The target is a methyltransferase.

Target sequence: MLAPAFTLMRAKADFVHQFIRNPRKMGSITPSSEALCRTMVEAVDWRHQFRIAELGAGDGVLTRRLLAKMAPEATLDVFEISSALAQKLNALDDERMTVRTCSAEYLNGSYDAIFSGLPLLSLSQELREAILQAVFHALGPNGVFVQFQYTSLTQPDLSRYFTWERQRVLKNVPPAWVYRCTRHYAP

Starting nanobody, numbered sequentially rather than by an antibody scheme: EVQLVESGGRLVRTGGSLRLSCAASGFSVLGFVTGWFRQAPGKEREVVAAILWGGGTTWHADSVKGRFTISRDNAKNTVYLQMNSLKPEDTAVYYCAALGVEGLSSEGLDYWGQGTQVTVSS

Computed backbone of the complex, before any changes:
């Protein structure tokens, strides 16, 4: 049997080829994005999540799944800088949700859970740091920060602020890492 | 401000070499699939080479494999195309692009340069 590493390298090269030719395929709801969203949503115990934020919500792929899991009394603050995408989010018409059309660096409050779909690696280093700082300060006492990346290259950034664990989502194309982070308190 | 700026296109003889550069500002190329496209007169634009976000897995079109090499300098936020053993059929306008996704959104992020002309003489 061929080694898993050889198969993974071919999959990555195939992905690069397909993506650069037709990047818009990644923007549709697919079985792969369903597995990623499910893994993220399942990273928390929904009996204890009442004040929730979502960073970089886009057109609501994860947002809809968060709303489906949330208790009737829970609230969701959604951060999306694009006015056009914010309009799509508002069309979901859920009274528990407030859409804030601003950068996630201005995240403010105290949340039980913060979910992020932001592509941290593609952001400038300065903006990435500002967002992670904002998340750190906005988590409540037992708050959890759940986010995904396609690579492990942002792990040093996460480790400055959080203790984290990760889970691989192989069914996603490309495979992704889901990180579950809690505030890092030096003993 | 988001910007991609190509440089290095010029006239070269058959068999010659050339390096194209694509400098990015306002975003990190490390988070995008970056690539080179080319469009010859009267033809459709085609992808020549690409490099994956993060770890930098590369892909090259069969027509250029072994002759062209895509690379990335993360410190300079710049992507390169090293072009060796150039042929007249490589004559085209070469475009740099950075293509990505905005998280779990159905929307993508597309940044394109203005292009640089490469002409390979007989």
């Amino acid at each position: 049997m061929l080694a898993p590493a050889f198969t993974l390298m071919r999959a990555k090269a195939d992905f690069v080829h397909q993506f650069i030719r037709n990047p818009r395929k990644m923007g549709s709801i697919t079985p792969s994005s369903e597995a990623l969203c499910r893994t993220m949503v399942e990273a928390v115990d929904w009996r204890h999540q009442f004040r929730i934020a979502e960073l970089g919500a886009g057109d609501g792929v994860l947002t809809r799944r968060l709303l489906a899991k949330m208790a009737p009394e829970a609230t969701l603050d959604v951060f999306e800088i694009s006015s056009a995408l914010a309009q799509k989010l508002n069309a979901l018409d859920d009274e528990r949700m407030t859409v804030r059309t601003c950068s996630a660096e201005y995240l403010n409050g105290s949340y039980d859970a913060i979910f992020s779909g932001l592509p941290l690696l593609s952001l400038s280093q300065e903006l990435r740091e500002a967002i992670l700082q904002a998340v750190f300060h906005a988590l409540g006492p037992n708050g959890v920060f759940v986010q995904f990346q396609y690579t492990s290259l942002t792990q040093p950034d996460l480790s400055r602020y959080f203790t984290w664990e990760r889970q691989r989502v192989l069914k996603n194309v490309p495979p992704a890492w889901v990180y579950r982070c809690t505030r890092h308190y030096a003993p | 401000e988001v910007q991609l700026v190509e440089s290095g296109g010029r006239l070269v003889r058959t068999g010659g070499s050339l390096r194209l550069s694509c400098a990015a500002s306002g975003f990190s190329v490390l988070g995008f699939v970056t690539g080179w496209f080319r469009q010859a007169p009267g033809k459709e634009r085609e992808v020549v080479a690409a490099i994956l976000w993060g770890g930098g897995t590369t892909w090259h079109a069969d027509s250029v494999k072994g002759r062209f090499t895509i690379s990335r300098d993360n410190a300079k936020n710049t992507v390169y195309l090293q072009m060796n053993s150039l042929k007249p059929e490589d004559t085209a306008v070469y475009y740099c692009a950075a293509l990505g996704v905005e998280g779990l959104s159905s929307e993508g992020l597309d940044y394109w340069g203005q292009g640089t002309q490469v002409t390979v003489s007989s």

All structures and binding outcomes here are computational estimates, and none has been measured.

## Mutant 1: E102Y and S106H

Swap in E102Y and S106H, both in CDR3, and the nanobody is predicted to bind more strongly than the starting design. Binder Glu102 sits close to target Glu80, pairing like charges. Tyr102 instead hydrogen-bonds to Glu80 and packs against it and target Gly58 and Leu85. Binder Ser106 rests on target Gly27, whereas His106 lies against target Asp59 and hydrogen-bonds to it through both side chain and backbone. A backbone hydrogen bond also forms between binder Gly103 and target Gly117.

Replacing repulsion with hydrogen bonds probably suits this acidic patch, though neither substitution can be credited alone. Both carry forward, making this mutant the incumbent, the best design so far.

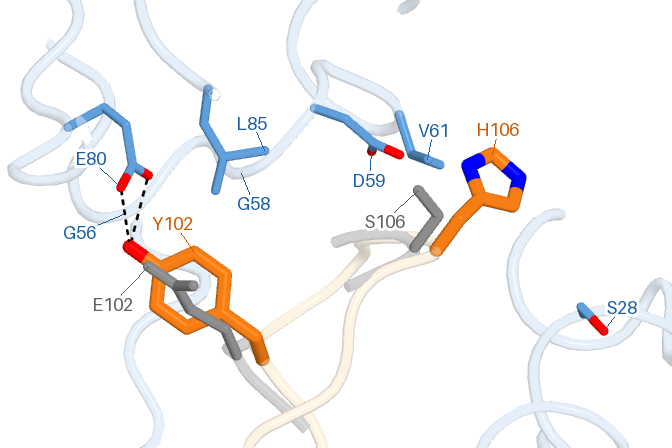
E102Y and S106H near target Gly58, Asp59, Glu80 and Leu85, with old side chains gray, new ones orange and target residues blue. Throughout, dashed lines are the polar contacts of just the one model drawn; only those that persist from model to model count as bonds in the text.

## Mutant 2: G108Q

The G108Q mutant is expected to bind less tightly than the incumbent. In CDR3, Gly108 only grazes target Arg24, while Gln108 reaches target Pro23 and hydrogen-bonds to the Arg24 backbone. Binder Tyr102 gains contact with target Pro119 but loses its packing on Gly58 and its hydrogen bond to Glu80. The added side chain may unsettle the rest of the loop, and Gly108 stays.

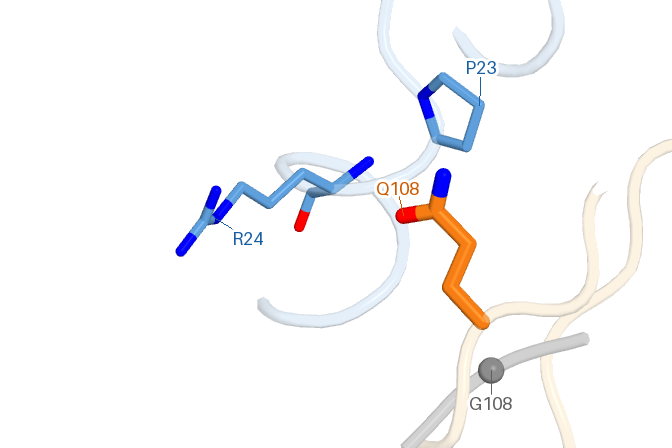
G108Q beside target Pro23 and Arg24.

## Mutant 3: S28N

Against the incumbent, S28N comes out stronger in predicted binding. Binder Ser28, in CDR1, makes a backbone-to-backbone hydrogen bond with target Ser122. Asn28 keeps it, packs against Ser122 and adds a hydrogen bond to the backbone of target Leu121, plausibly because an amide reaches farther than a serine hydroxyl. Elsewhere, binder Tyr102 meets target Pro119, and binder Ser105 bonds to the backbone of target Asp59. S28N joins the incumbent.

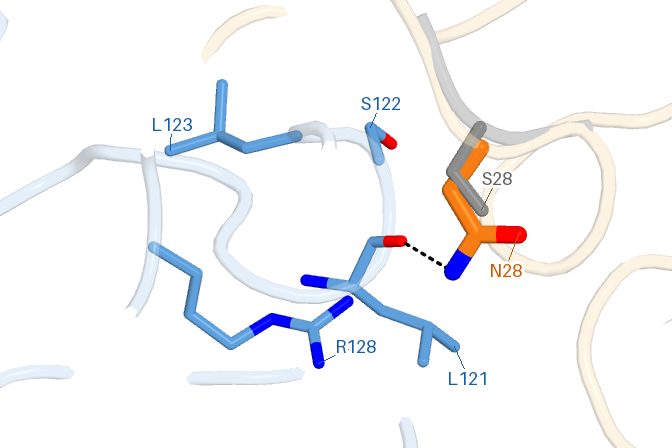
S28N beside target Leu121, Ser122, Leu123 and Arg128.

## Mutant 4: N28Y and W59D

The predicted change in binding for N28Y with W59D is a large decrease. The mutant cannot be placed reliably on the target, so its contacts are unknown. It replaces binder Asn28 with a bulky ring and removes CDR2 Trp59, which covers target Val16 and His17. Crowding at the first site or a charge against nonpolar surface at the second could be responsible. Neither substitution is kept.

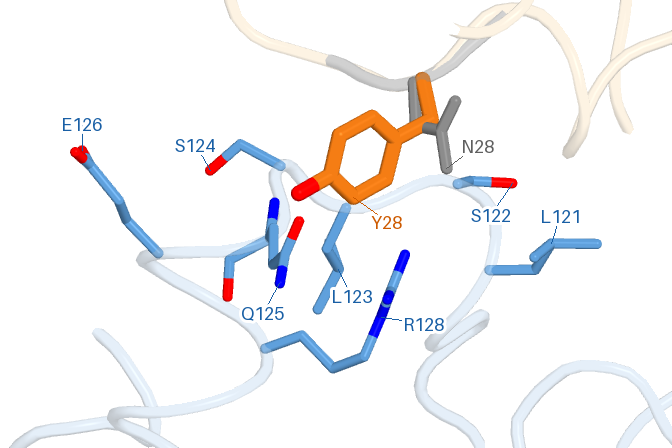
N28Y laid onto the earlier design's pose, near target Leu121, Ser122 and Arg128.

## Mutant 5: D110S

D110S is a large loss for predicted binding. CDR3 Asp110 forms a salt bridge with target Arg24, while the shorter, neutral Ser110 finds no lasting partner. Binder Gly100 also loses its backbone hydrogen bond to Arg24, and binder Tyr102 leaves target Pro119. New packing of binder Leu52 on target Lys12 and binder Leu99 on target Phe19 does not compensate. The acid probably helps hold Arg24 against the loop, and it is retained.

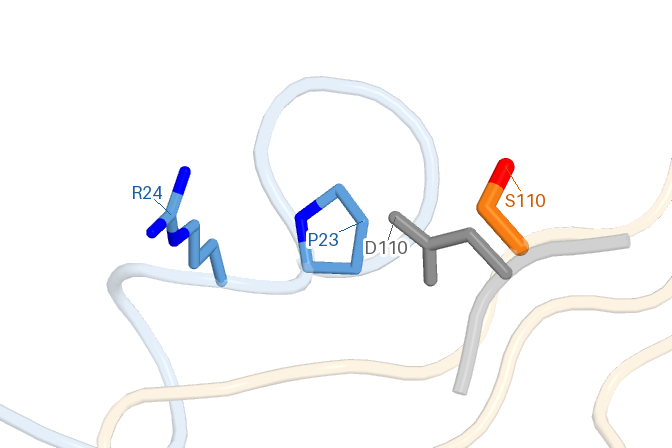
D110S beside target Pro23 and Arg24.

## Mutant 6: F32M and Y102F

Computed binding for F32M with Y102F is much weaker than the incumbent's. In CDR1, Met32 touches target Ser122 as Phe32 does. Binder Tyr102 nestles among target Gly56, Gly58, Glu80, Leu85 and Pro119, but Phe102, lacking the hydroxyl, holds no steady contact. Binder Gly31, Gly100 and Ser105 each lose a hydrogen bond as well. This suggests that the bond to Glu80 anchors the ring, although F32M may share the blame. Both substitutions are dropped.

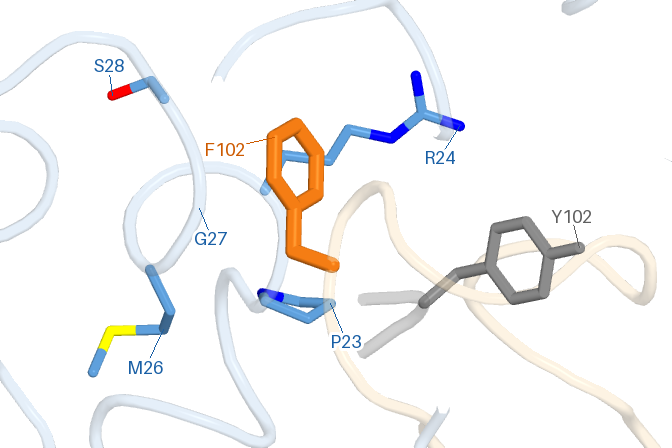
Y102F with the old binder laid onto the new pose, near target Pro23, Arg24, Met26, Gly27 and Ser28.

## Mutant 7: G108Q with Asn28 present

Put G108Q into the incumbent that now carries Asn28, and predicted binding ends up weaker. Where binder Gly108 merely brushes target Arg24, Gln108 again rests on target Pro23. Neighboring CDR3 residues gain some packing, but binder His106 loses its hydrogen bonds to target Asp59, and binder Gly100 its bond to Arg24. In both backgrounds glutamine costs polar contacts elsewhere, so the loop may need glycine's small size or flexibility. Gly108 remains.

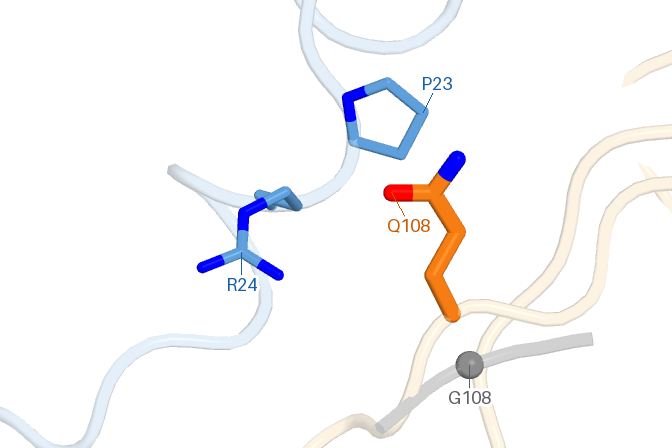
G108Q in the Asn28 background, beside target Pro23 and Arg24.

## Mutant 8: E107Q

The E107Q mutant is predicted to hold the target less tightly than the incumbent. CDR3 Glu107 lies against target Leu85 and forms a salt bridge with target Lys88. Gln107 preserves the packing but not the bridge, and binder Gly100 and Ser105 lose hydrogen bonds to target Arg24 and the Asp59 backbone, respectively. Since the side chains are similar in size, charge is the likely difference. Glu107 stays.

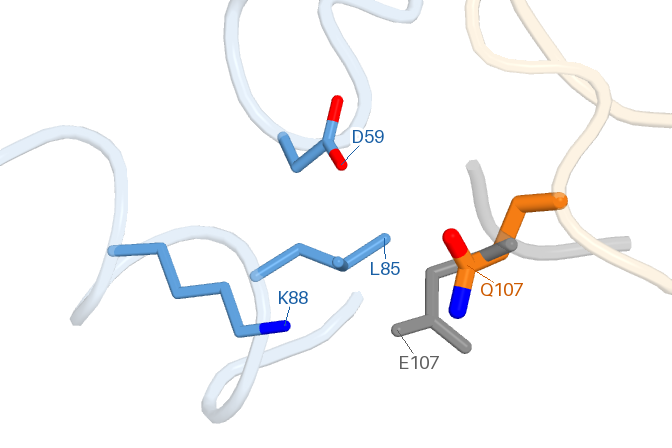
E107Q near target Asp59, Leu85 and Lys88.

## Mutant 9: W53Y and S105D

Compared with the incumbent, W53Y with S105D is far weaker in modelled binding. In CDR2, Tyr53 keeps the tryptophan's contacts with target Phe15, Tyr150 and Pro174 but trades Phe19 for Thr151. In CDR3, Ser105 touches target Gly58 and hydrogen-bonds to Asp59, whereas Asp105 gives these up and brings a negative charge near target Glu80. Binder Tyr102 also loses its bond to Glu80. Repulsion at the acidic patch is a plausible cause, but it cannot be separated from W53Y. Neither carries forward.

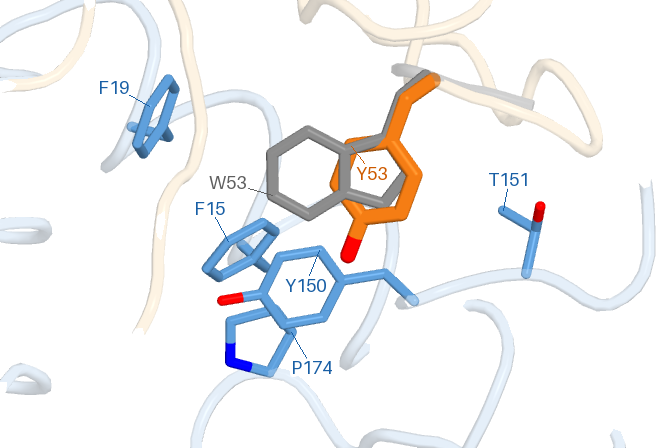
W53Y among target Phe15, Phe19, Tyr150, Thr151 and Pro174.

## Mutant 10: V101Y

For V101Y, the predicted change in binding is essentially none. CDR3 Val101 and its tyrosine replacement both lie against target Phe19 and Tyr150, while binder Tyr102 loses touch with target Pro119. The site seems to accept a larger ring without rewarding it, and the incumbent keeps Val101.

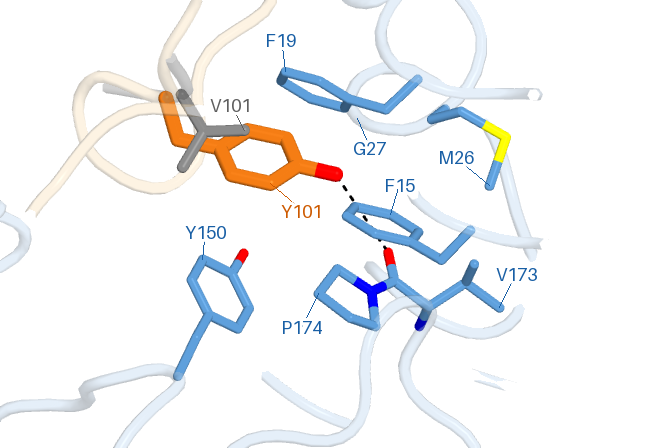
V101Y near target Phe15, Phe19, Tyr150 and Pro174.

## Mutant 11: G100T and V101Y

G100T with V101Y is predicted to be roughly neutral for binding. Binder Thr100 lacks the glycine's backbone bond to target Arg24 and only skims target Phe19 and Ser122. Binder Tyr101 now packs against target Pro119, Phe148 and Tyr150 and hydrogen-bonds to Gln149. These gains may offset the losses, which include the salt bridge from binder Asp110 to Arg24. Losing that bridge is therefore not always costly, and it may not fully explain D110S. The incumbent is unchanged.

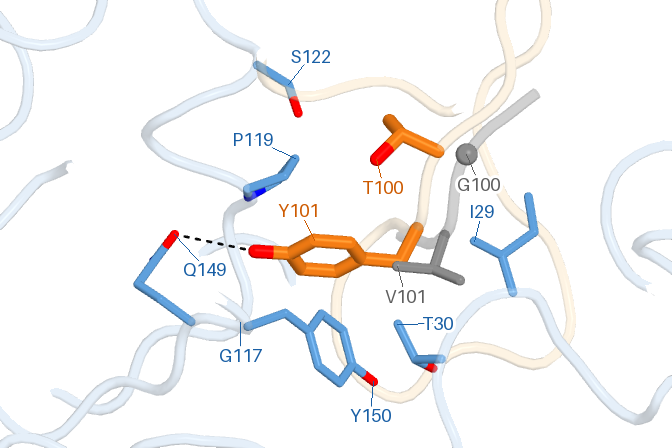
G100T and V101Y near target Pro119, Ser122, Gln149 and Tyr150.

## Mutant 12: F32S

Computation gives F32S much weaker binding than the incumbent. Binder Phe32 leans on target Ser122, and with serine in its place no dependable pose emerges. That modest contact hardly explains so large a drop, though the ring might also support the shape of CDR1. Phe32 is retained.

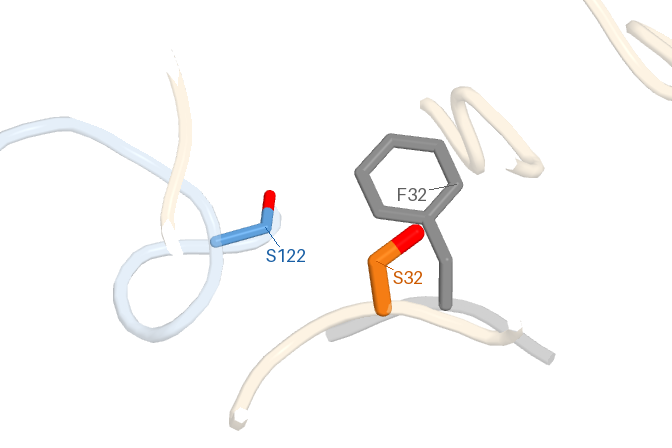
F32S beside target Ser122.

## Mutant 13: W53P and E107S

Introduce W53P and E107S, and the nanobody is predicted to be a far weaker binder. Its placement is too uncertain to assign new contacts. Proline removes the broad ring that binder Trp53 sets against target Phe15, Phe19, Tyr150 and Pro174, and may distort CDR2. Serine removes the charge that binder Glu107 offers target Lys88. Either could contribute, and both are discarded.

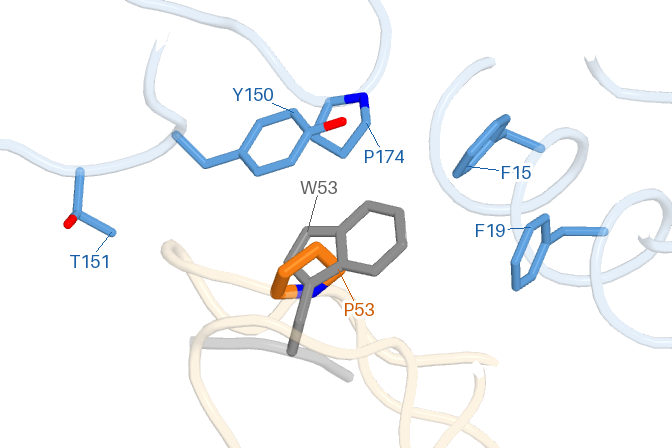
W53P near target Phe15, Phe19, Tyr150 and Pro174.

## Mutant 14: Y102H

The Y102H mutant is expected to bind more weakly than the incumbent. Binder Tyr102 is well seated against target Gly58, Glu80 and Leu85, but His102 scarcely reaches them. Backbone hydrogen bonds from binder Gly100 to target Arg24 and from binder Gly103 to target Gly117 also disappear. Histidine can donate a hydrogen bond but is shorter, so, taken with the Phe102 mutant, this suggests the site needs both reach and a polar tip. Tyr102 stays.

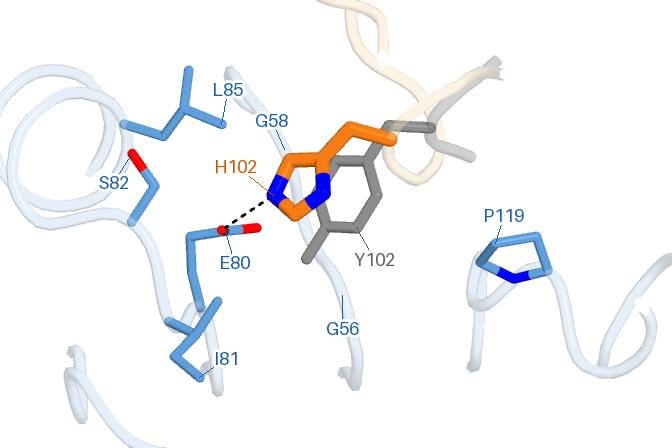
Y102H among target Gly56, Gly58, Glu80, Leu85 and Pro119.

## Mutant 15: T34V

Set against the incumbent, T34V is about equivalent in predicted binding. Threonine and valine are similar in shape, and at this CDR1 position both make only glancing contact with target Ile20, which probably explains the indifference. Binder His106 gains contact with target Ile29 to no evident benefit. Thr34 is kept.

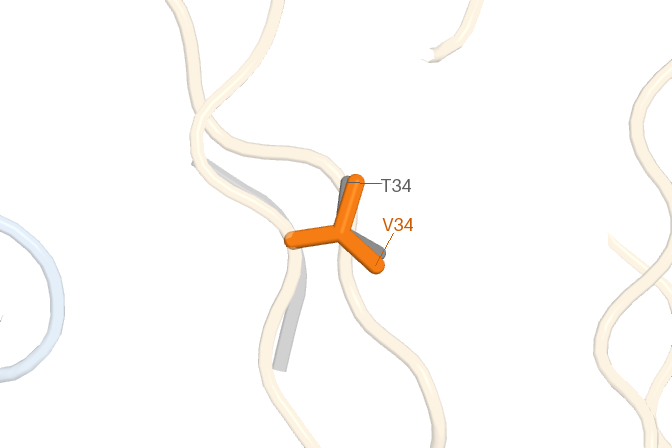
T34V, with no target residue close enough to be drawn.

## The best design and what the target favors

The best design is mutant 3, which carries S28N, E102Y and S106H. It is predicted to bind far better than the starting nanobody, with moderate confidence in the modelled interface.

Final sequence: EVQLVESGGRLVRTGGSLRLSCAASGFNVLGFVTGWFRQAPGKEREVVAAILWGGGTTWHADSVKGRFTISRDNAKNTVYLQMNSLKPEDTAVYYCAALGVYGLSHEGLDYWGQGTQVTVSS

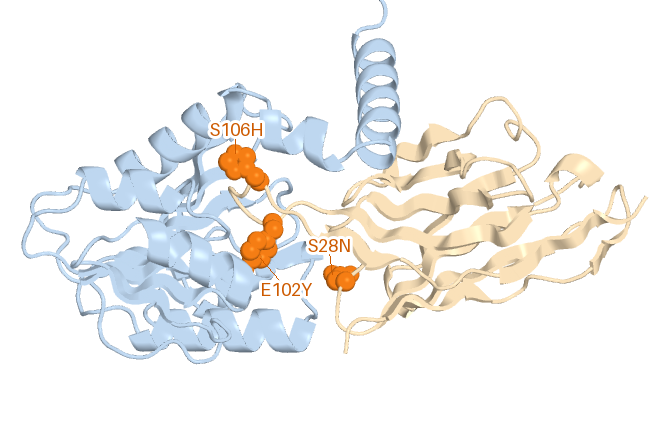
The whole final complex, with the target pale blue, the binder pale orange and side chains that differ from the start as orange spheres.

The predictions favor uncharged hydrogen-bond donors facing target Asp59 and Glu80: tyrosine at binder position 102, serine at 105 and histidine at 106, although the last two are never varied alone. Acids are favored at binder positions 107 and 110, opposite target Lys88 and Arg24. Near target Leu121 and Ser122, the preferred binder residues are Asn28, with its amide, and the aromatic Phe32. Binder Trp53 and Trp59 cover the largely hydrophobic surface around target Phe15, Val16 and Phe19, and large aromatics seem worth keeping there, though the evidence comes from double mutants.

Binder position 101 tolerates tyrosine and position 34 valine, without predicted gain. The predictions argue against acids at binder positions 102 and 105, neutralizing 107 or 110, shrinking Phe32 or Tyr102, and replacing Gly108 with glutamine, whose new contacts come at the expense of hydrogen bonds elsewhere in CDR3.